# Nanobody substitutions against an Erwinia regulatory protein

A helical surface rich in serine and threonine poses a chemical problem: its small polar side chains offer little to grip and are already well served by water. The site on this regulatory protein from Erwinia mixes such residues with glutamates and some hydrophobic side chains. All structures here are predicted, and every verdict on binding is computed from their interfaces rather than measured.

Target sequence, possibly one domain of the protein: MRELNCTEVSLVSGAGTSEVVSSLNTVMETISTTLASTVESLTSATDSREISGLFRKVMSLTGLYTKLTFITNLLSSTITDSSSSEETVTEA

Starting nanobody (VHH): QVQLVETGGGLVQAGGSLRLSCAASGRSLSNYNIAWFRQAPGTEREFVALIFKYGTTHYADSVKGRFVISRDNDKNMAYLQMNSLKSEDTAIYYCGANKNPDPFNIKTPGYYDYWGQGTQVTVSS

Co-folded model of the target and the binder:
């Protein structure tokens, strides 16, 4: 995947990076509730089609959660890190 | 260390309402996920409701539509509004807190690092 450059980071900052991070965390919280319920369904399921579908859902949601964790941590570090050298104010 | 104290339990008629409070001291709850669990005699602690630190809520199917979890970070409190109470809601209710995300274990008592001592809710028919 293409890495964000300084211009793209500035565009995100201009769109309210703190609000984006908050929104992403809310999405991750929703994924957490869905994962917990899906795993519970998987542990009680006995039909092989149902098990396969639930397993795929768990894998997909886990992958998304992991990706969002990485993105959110990266964006959060750019908000909380105020160090600047060479006038790079968006540097995390 | 977070210390949690539940209040608001008591005896109530079926169909009635109670509001439980979870007061925290030691640290702010703002970085914590807060959950209510309950335990009837002879059973394991059962998940009731969860409010995440960013405000997302989740409920056990048995209480959905009847219970509302909320938080007030300024007062360092969490609340459980219990409406349309049934005799099967009779239990000791515990407030639990955790700040480390684990998307697979949010309904599991072991996910929560801090607990209150519990408050008894008794629903008479």
């Amino acid at each position: 995947m293409r890495e964000l450059n300084c211009t793209e980071v500035s565009l995100v900052s201009g769109a309210g990076t703190s609000e984006v991070v908050s929104s992403l965390n809310t999405v991750m919280e929703t994924i957490s509730t869905t994962l917990a319920s899906t795993v519970e369904s998987l542990t009680s399921a006995t039909d092989s089609r149902e098990i396969s579908g639930l397993f795929r859902k768990v894998m997909s949601l886990t992958g998304l959660y992991t990706k969002l964790t990485f993105i959110t941590n990266l964006l959060s570090s750019t908000i909380t890190d105020s160090s600047s050298s060479e006038e790079t104010v968006t540097e995390a | 260390q977070v210390q949690l104290v539940e209040t608001g339990g008591g005896l109530v008629q079926a169909g009635g309402s109670l509001r439980l409070s979870c007061a925290a001291s030691g640290r702010s709850l703002s970085n914590y996920n807060i959950a209510w669990f309950r335990q009837a005699p002879g059973t394991e602690r059962e998940f009731v409701a969860l409010i995440f630190k960013y405000g997302t809520t989740h409920y056990a199917d048995s209480v959905k539509g009847r219970f509302v979890i909320s938080r007030d970070n300024d007062k360092n409190m969490a609340y459980l509004q219990m409406n349309s109470l049934k005799s099967e809601d009779t239990a000791i209710y515990y407030c639990g807190a955790n700040k480390n995300p684990d998307p697979f274990n949010i309904k599991t008592p072991g996910y929560y690092d801090y607990w209150g001592q519990g408050t008894q809710v008794t629903v008479s028919s």

Numbering is sequential along each chain, not an antibody scheme. Initially, the binder's CDR2 (F52, Y54, T56, H58) lies along the target from S22 to T33. Its CDR3 (P103, F104, I106, K107) covers target residues from S32 to E40 and reaches T62 and Y65. Each variant is made from, and compared with, the incumbent, the best design so far.

## Y54R

Y54R, in CDR2, is predicted to be very harmful. The tyrosine rests against target S22, N25 and E29, and its backbone hydrogen-bonds to E29. With arginine, no reliable binding pose emerges. A positive charge near a glutamate looks attractive, but apparently cannot replace a broad ring lying on the helix.

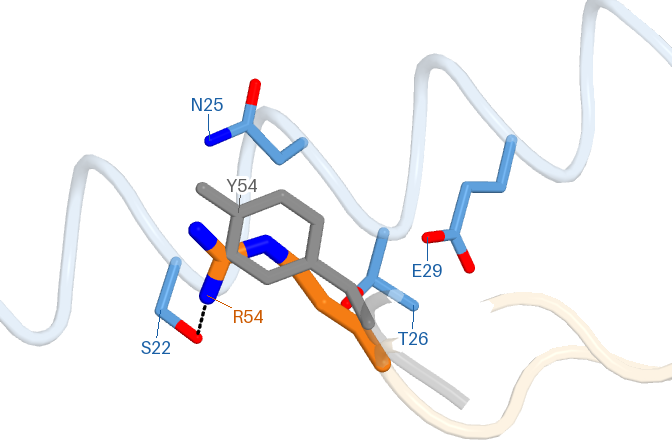
Y54R beside target S22, N25, T26 and E29, with the old side chain gray, the new one orange and target residues blue. Here and below, any dashes link polar atoms that lie close in one sampled model; only those that persist from model to model count as bonds in the text.

## I106S

The CDR3 substitution I106S is expected to hurt badly. Isoleucine covers target T33 and A36, whose methyl groups suit a hydrophobic partner. Serine is shorter and polar, so it probably leaves that patch uncovered, although the variant's placement is too uncertain to show this.

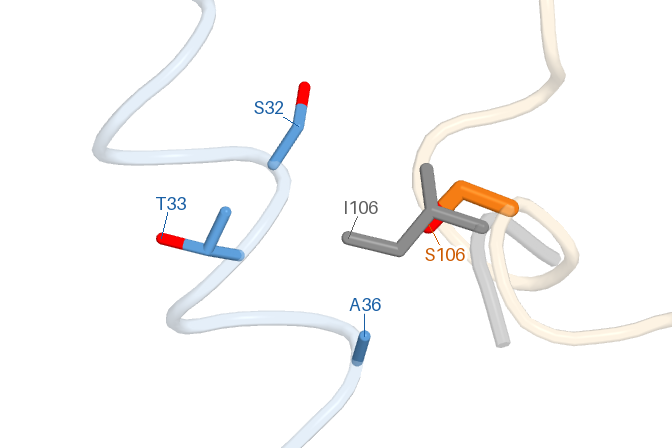
I106S with target S32, T33 and A36.

## F52T

F52T, in CDR2, gives a far poorer predicted binder. Phenylalanine spans target E29, S32 and T33, about a turn of helix. The threonine variant has no dependable docking position, plausibly because so small a side chain cannot fill the ring's space.

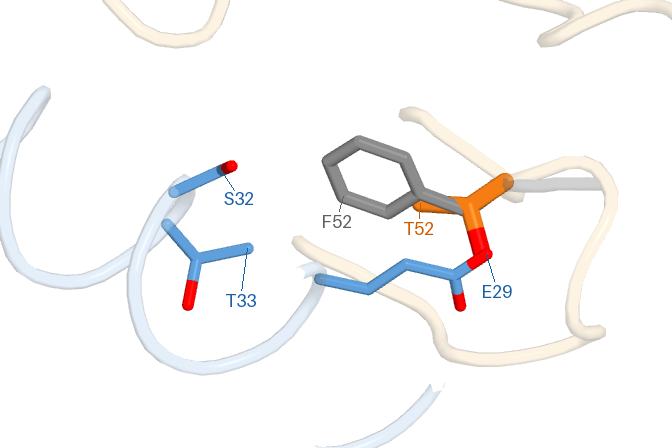
F52T laid onto the incumbent's pose, with target E29, S32 and T33.

## H58Y

H58Y, also in CDR2, is predicted to be helpful. Histidine packs against target T33, while tyrosine keeps that contact and extends to A36. The larger ring seems to cover the helix better, even though binder I106 loses its own contact with target T33. This variant becomes the incumbent, and Y58 is carried forward.

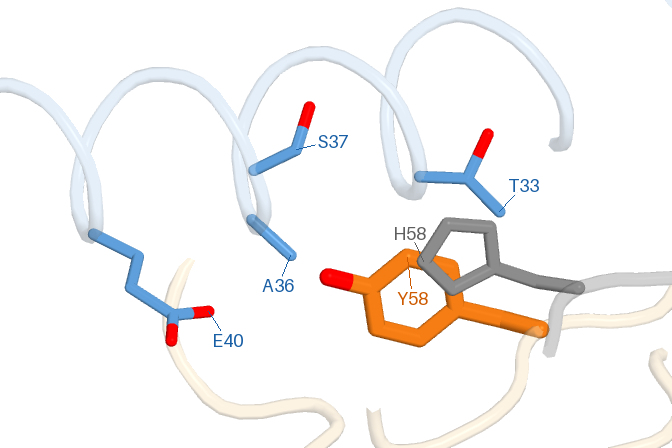
H58Y with target T33, A36, S37 and E40.

## Y54N

With Y54N in CDR2, predicted binding falls sharply. The tyrosine's packing against target S22, N25 and E29 gives way to a complex that cannot be modelled with confidence. A small neutral amide fails as the long cationic arginine does, which suggests that the ring itself matters.

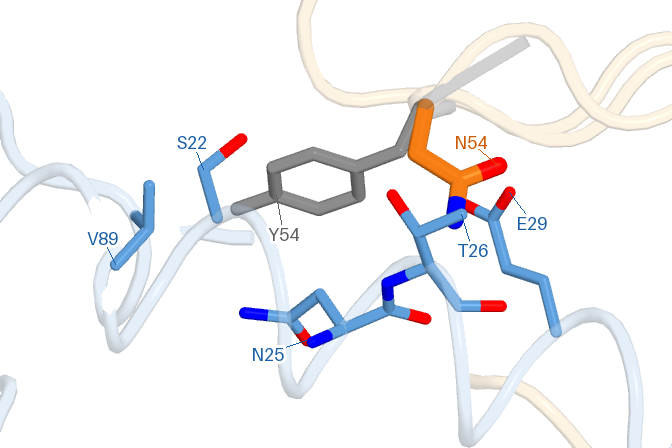
Y54N superimposed on the incumbent's pose, with target S22, N25, T26, E29 and V89.

## P103T

P103T, in CDR3, is expected to hurt. Proline nestles against target S32, L35 and Y65, whereas threonine retains only Y65. The lost packing is a likely cause, and giving up proline's backbone constraint may also loosen the loop.

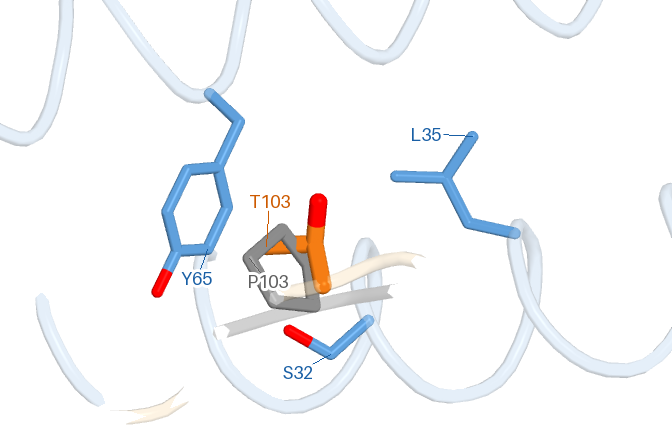
P103T with target S32, L35 and Y65.

## T56N

The CDR2 variant T56N is a poorer predicted binder. Threonine sits against target E29 and hydrogen-bonds to it through both backbone and side chain. Asparagine keeps these interactions and adds hydrogen bonds to target T30 and the backbone of T26, so the contacts alone do not explain the decline. Perhaps the new bonds fail to repay the cost of stripping water from the amide.

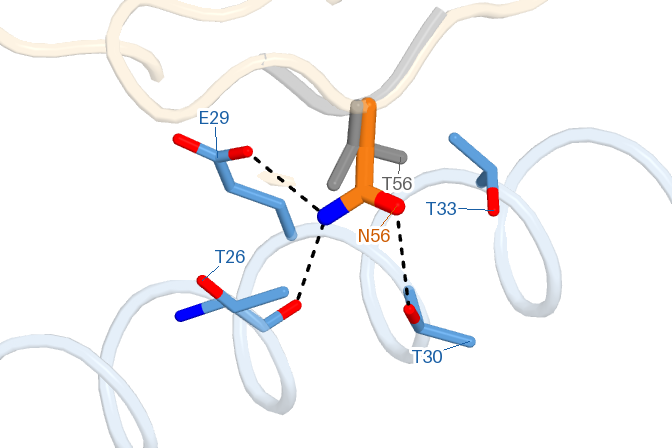
T56N with target T26, E29, T30 and T33.

## K99V

K99V, in CDR3, is predicted to be harmless but brings no gain. Neither lysine nor valine makes lasting contact with the target, which may be why removing the charge matters so little. The incumbent keeps K99.

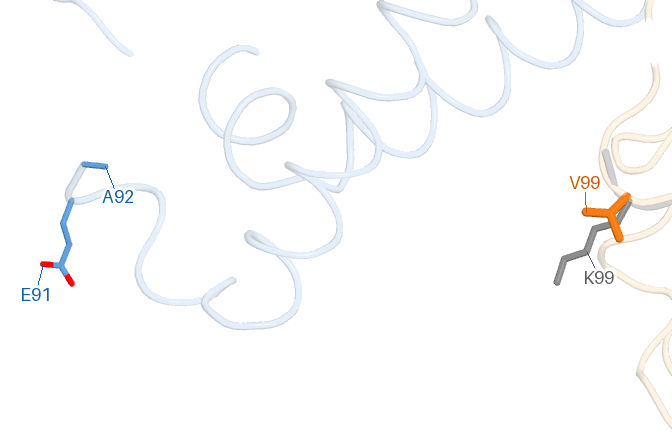
K99V with target E91 and A92.

## K99E

Reversing the same charge with K99E leaves predicted binding about level. Glutamate, like lysine, finds no stable partner on the target. This CDR3 position appears to accept positive, hydrophobic and negative side chains alike, and the incumbent stands.

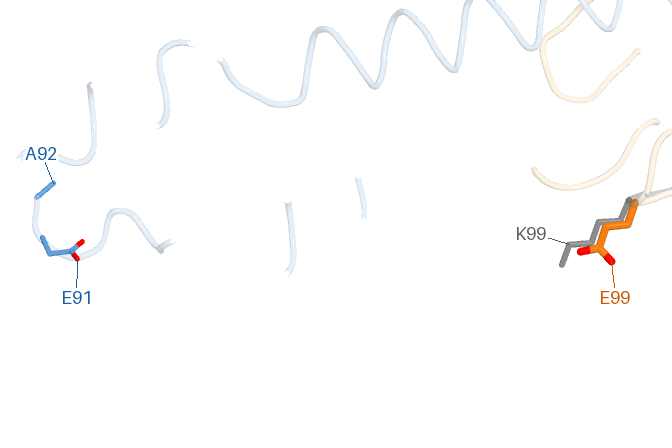
K99E with target E91 and A92.

## D102G

D102G, in CDR3, is expected to help. Aspartate has no persistent target contact, and glycine only grazes target Y65. The clearer changes lie elsewhere: binder Y58 gains a hydrogen bond to target S37, while binder I106 picks up target S32 and regains T33.

Glycine may let the loop settle more closely, or losing a negative charge may suit this acidic target; the variant does not separate the two. It becomes the incumbent, carrying both H58Y and D102G.

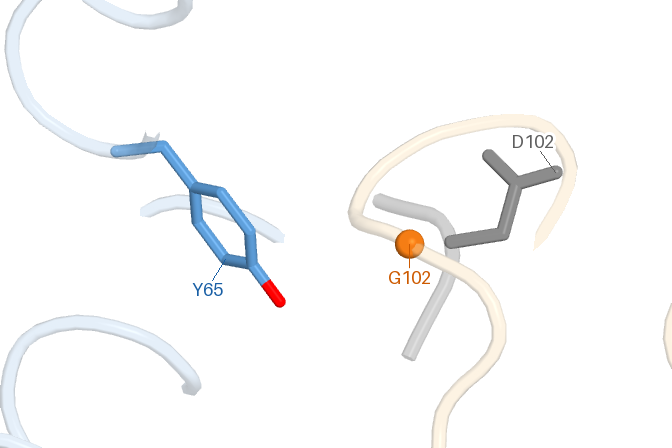
D102G with target Y65.

## L29I

The CDR1 substitution L29I is predicted to be neutral. Neither isomer engages the target steadily. Binder P103 loses its contact with target S32 at no evident cost, and the substitution is not kept.

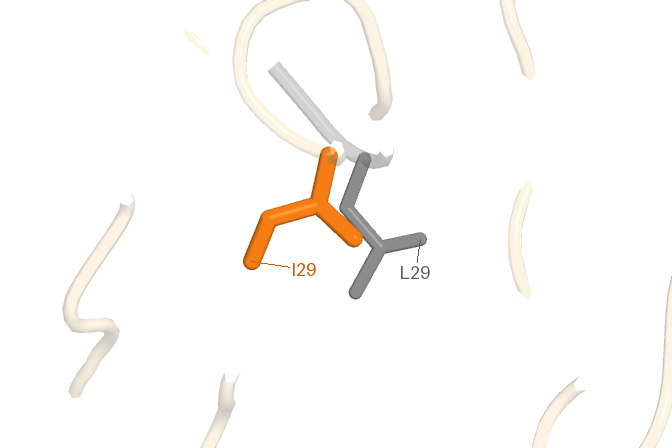
L29I, with no target residue close enough to draw.

## N98V

N98V, in CDR3, is predicted to be harmful. Neither side chain holds a target contact, yet the interface shifts. Binder Y58 hydrogen-bonds to the backbone of target S37 instead of its side chain, and binder F104 gains packing against target V39 and V58. Meanwhile, binder P103 loses target S32 and binder I106 loses target T33. The asparagine may support the loop's shape from outside the interface.

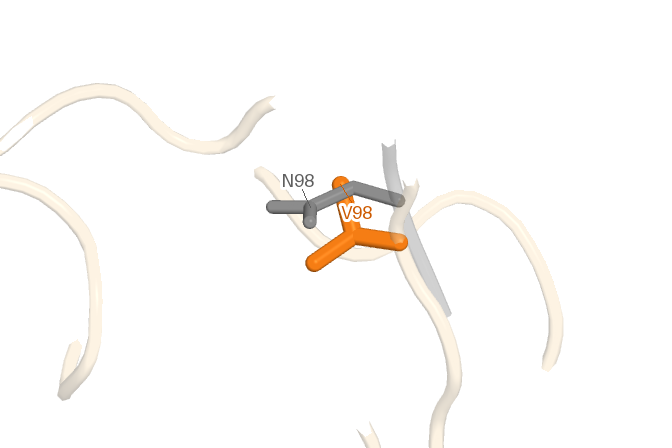
N98V, with no target residue within drawing range.

## F52R

A large loss in predicted binding follows from F52R in CDR2. Phenylalanine lies across target E29, S32 and T33, but the arginine variant cannot be placed reliably, despite the chance of pairing with E29. Taken with F52T, this suggests a need for a flat hydrophobic face that length and charge cannot supply.

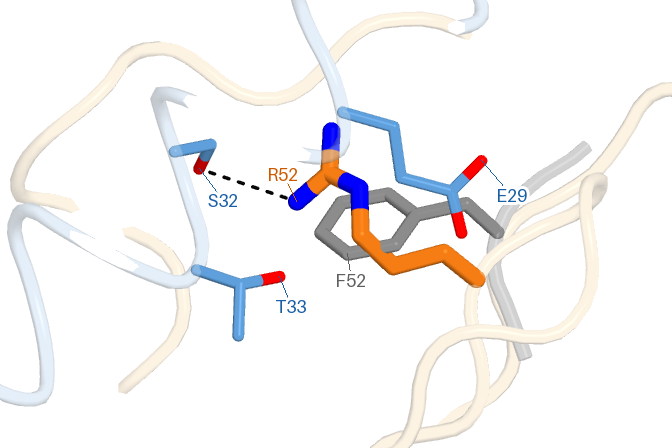
F52R with target E29, S32 and T33.

## Y58R

Y58R, in CDR2, is expected to hurt severely. Tyrosine covers target T33 and A36 and hydrogen-bonds to S37, while arginine yields no trustworthy pose. Both histidine and tyrosine support a modelled complex, so a ring seems to fit here better than a flexible charged chain.

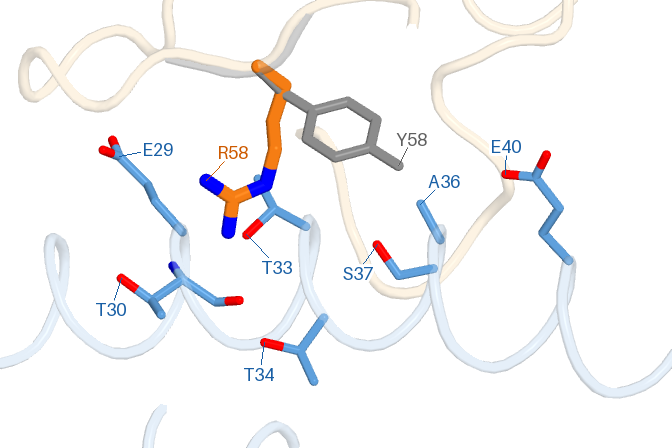
Y58R laid onto the incumbent's pose, with target residues including T33, A36, S37 and E40.

## K99E in the D102G background

K99E, now alongside G102 in CDR3, is again predicted to be harmless. Neither lysine nor glutamate holds on to the target, so the nearby glycine does not appear to give this position a new role. K99 stays.

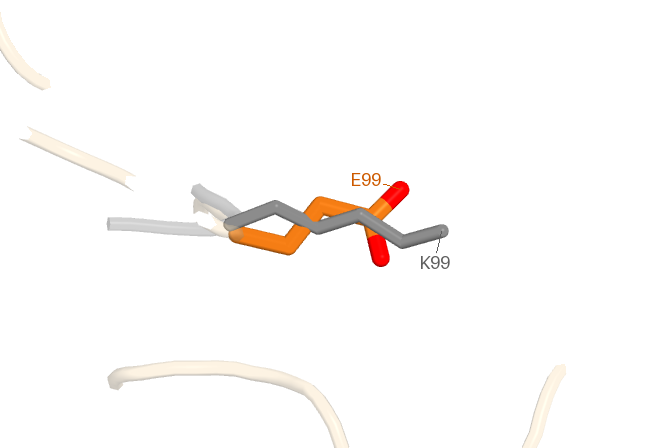
K99E, with no target residue near enough to show.

## F52N

F52N makes a much poorer predicted binder. The CDR2 ring that covers target E29, S32 and T33 becomes a small amide, and no convincing complex results. Threonine, arginine and asparagine can all form hydrogen bonds, yet none appears to make up for phenylalanine's packing.

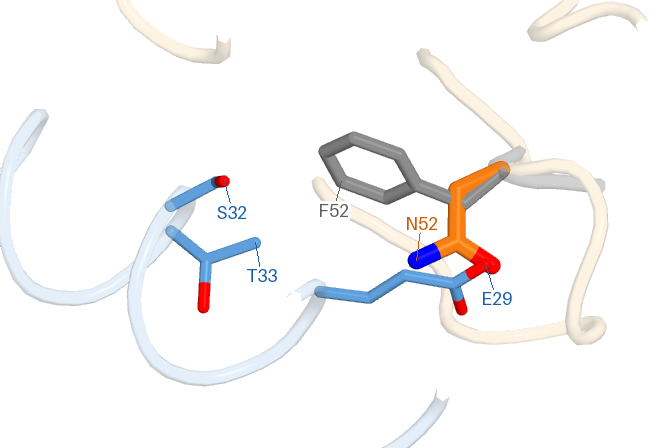
F52N superimposed on the incumbent's pose, with target E29, S32 and T33.

## G55K

G55K, in CDR2, makes little difference to predicted binding. Glycine only brushes target E29, and lysine does no more. Opposite charges are near each other, but no salt bridge appears, and G55 is retained.

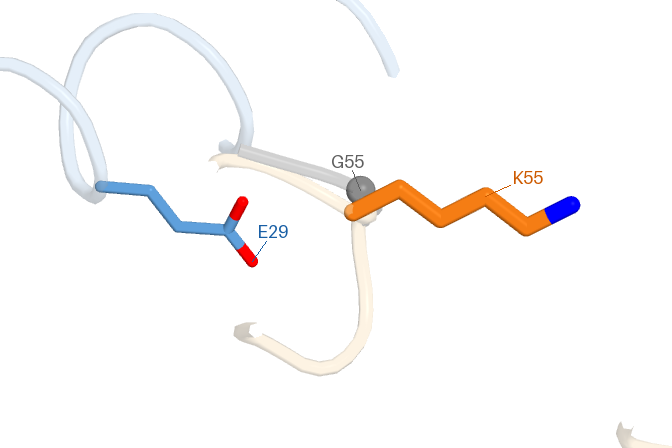
G55K with target E29.

## The resulting design: H58Y and D102G

The best design overall carries H58Y and D102G. It is a better predicted binder than the starting nanobody, and its interface is modelled with moderate confidence.

Final sequence: QVQLVETGGGLVQAGGSLRLSCAASGRSLSNYNIAWFRQAPGTEREFVALIFKYGTTYYADSVKGRFVISRDNDKNMAYLQMNSLKSEDTAIYYCGANKNPGPFNIKTPGYYDYWGQGTQVTVSS

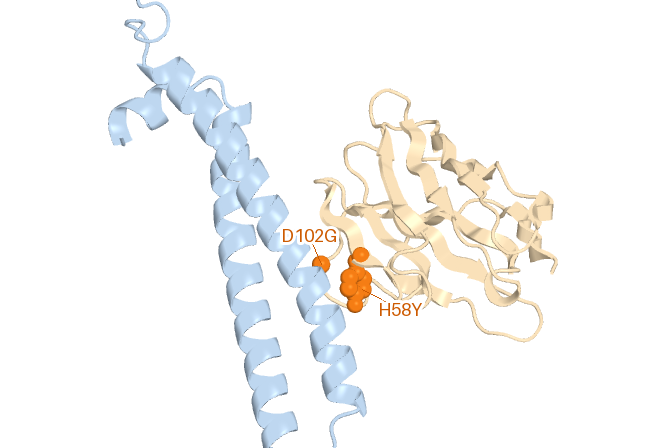
The whole final complex, with the target pale blue, the binder pale orange and the H58Y and D102G substitutions as orange spheres.

## What this target wants from a binder

The predictions favor rings and hydrophobic side chains laid against the helix, despite its polar character. In the binder's CDR2, that means phenylalanine at 52 over target E29, S32 and T33; tyrosine at 54 over target S22, N25 and E29; and tyrosine at 58 reaching target T33, A36 and S37. At binder position 56, threonine is preferred to asparagine as a hydrogen-bonding partner for target E29.

In CDR3, they favor proline at 103 against target S32, L35 and Y65, and hydrophobic isoleucine at 106 against target S32, T33 and A36. Binder G102 and N98 seem to contribute indirectly. Binder F104 packs against target L35 and T62, and binder K107 forms a salt bridge with target E40, which also lies near the like charge of binder framework residue D61. The importance of F104, K107 and D61 is untested.

The predictions argue against replacing the binder's rings at 52, 54 and 58 with arginine, even near glutamates, and against small polar residues at 52, 54, 103 and 106. The substitutions tried at 29, 55 and 99 are tolerated but offer no expected gain.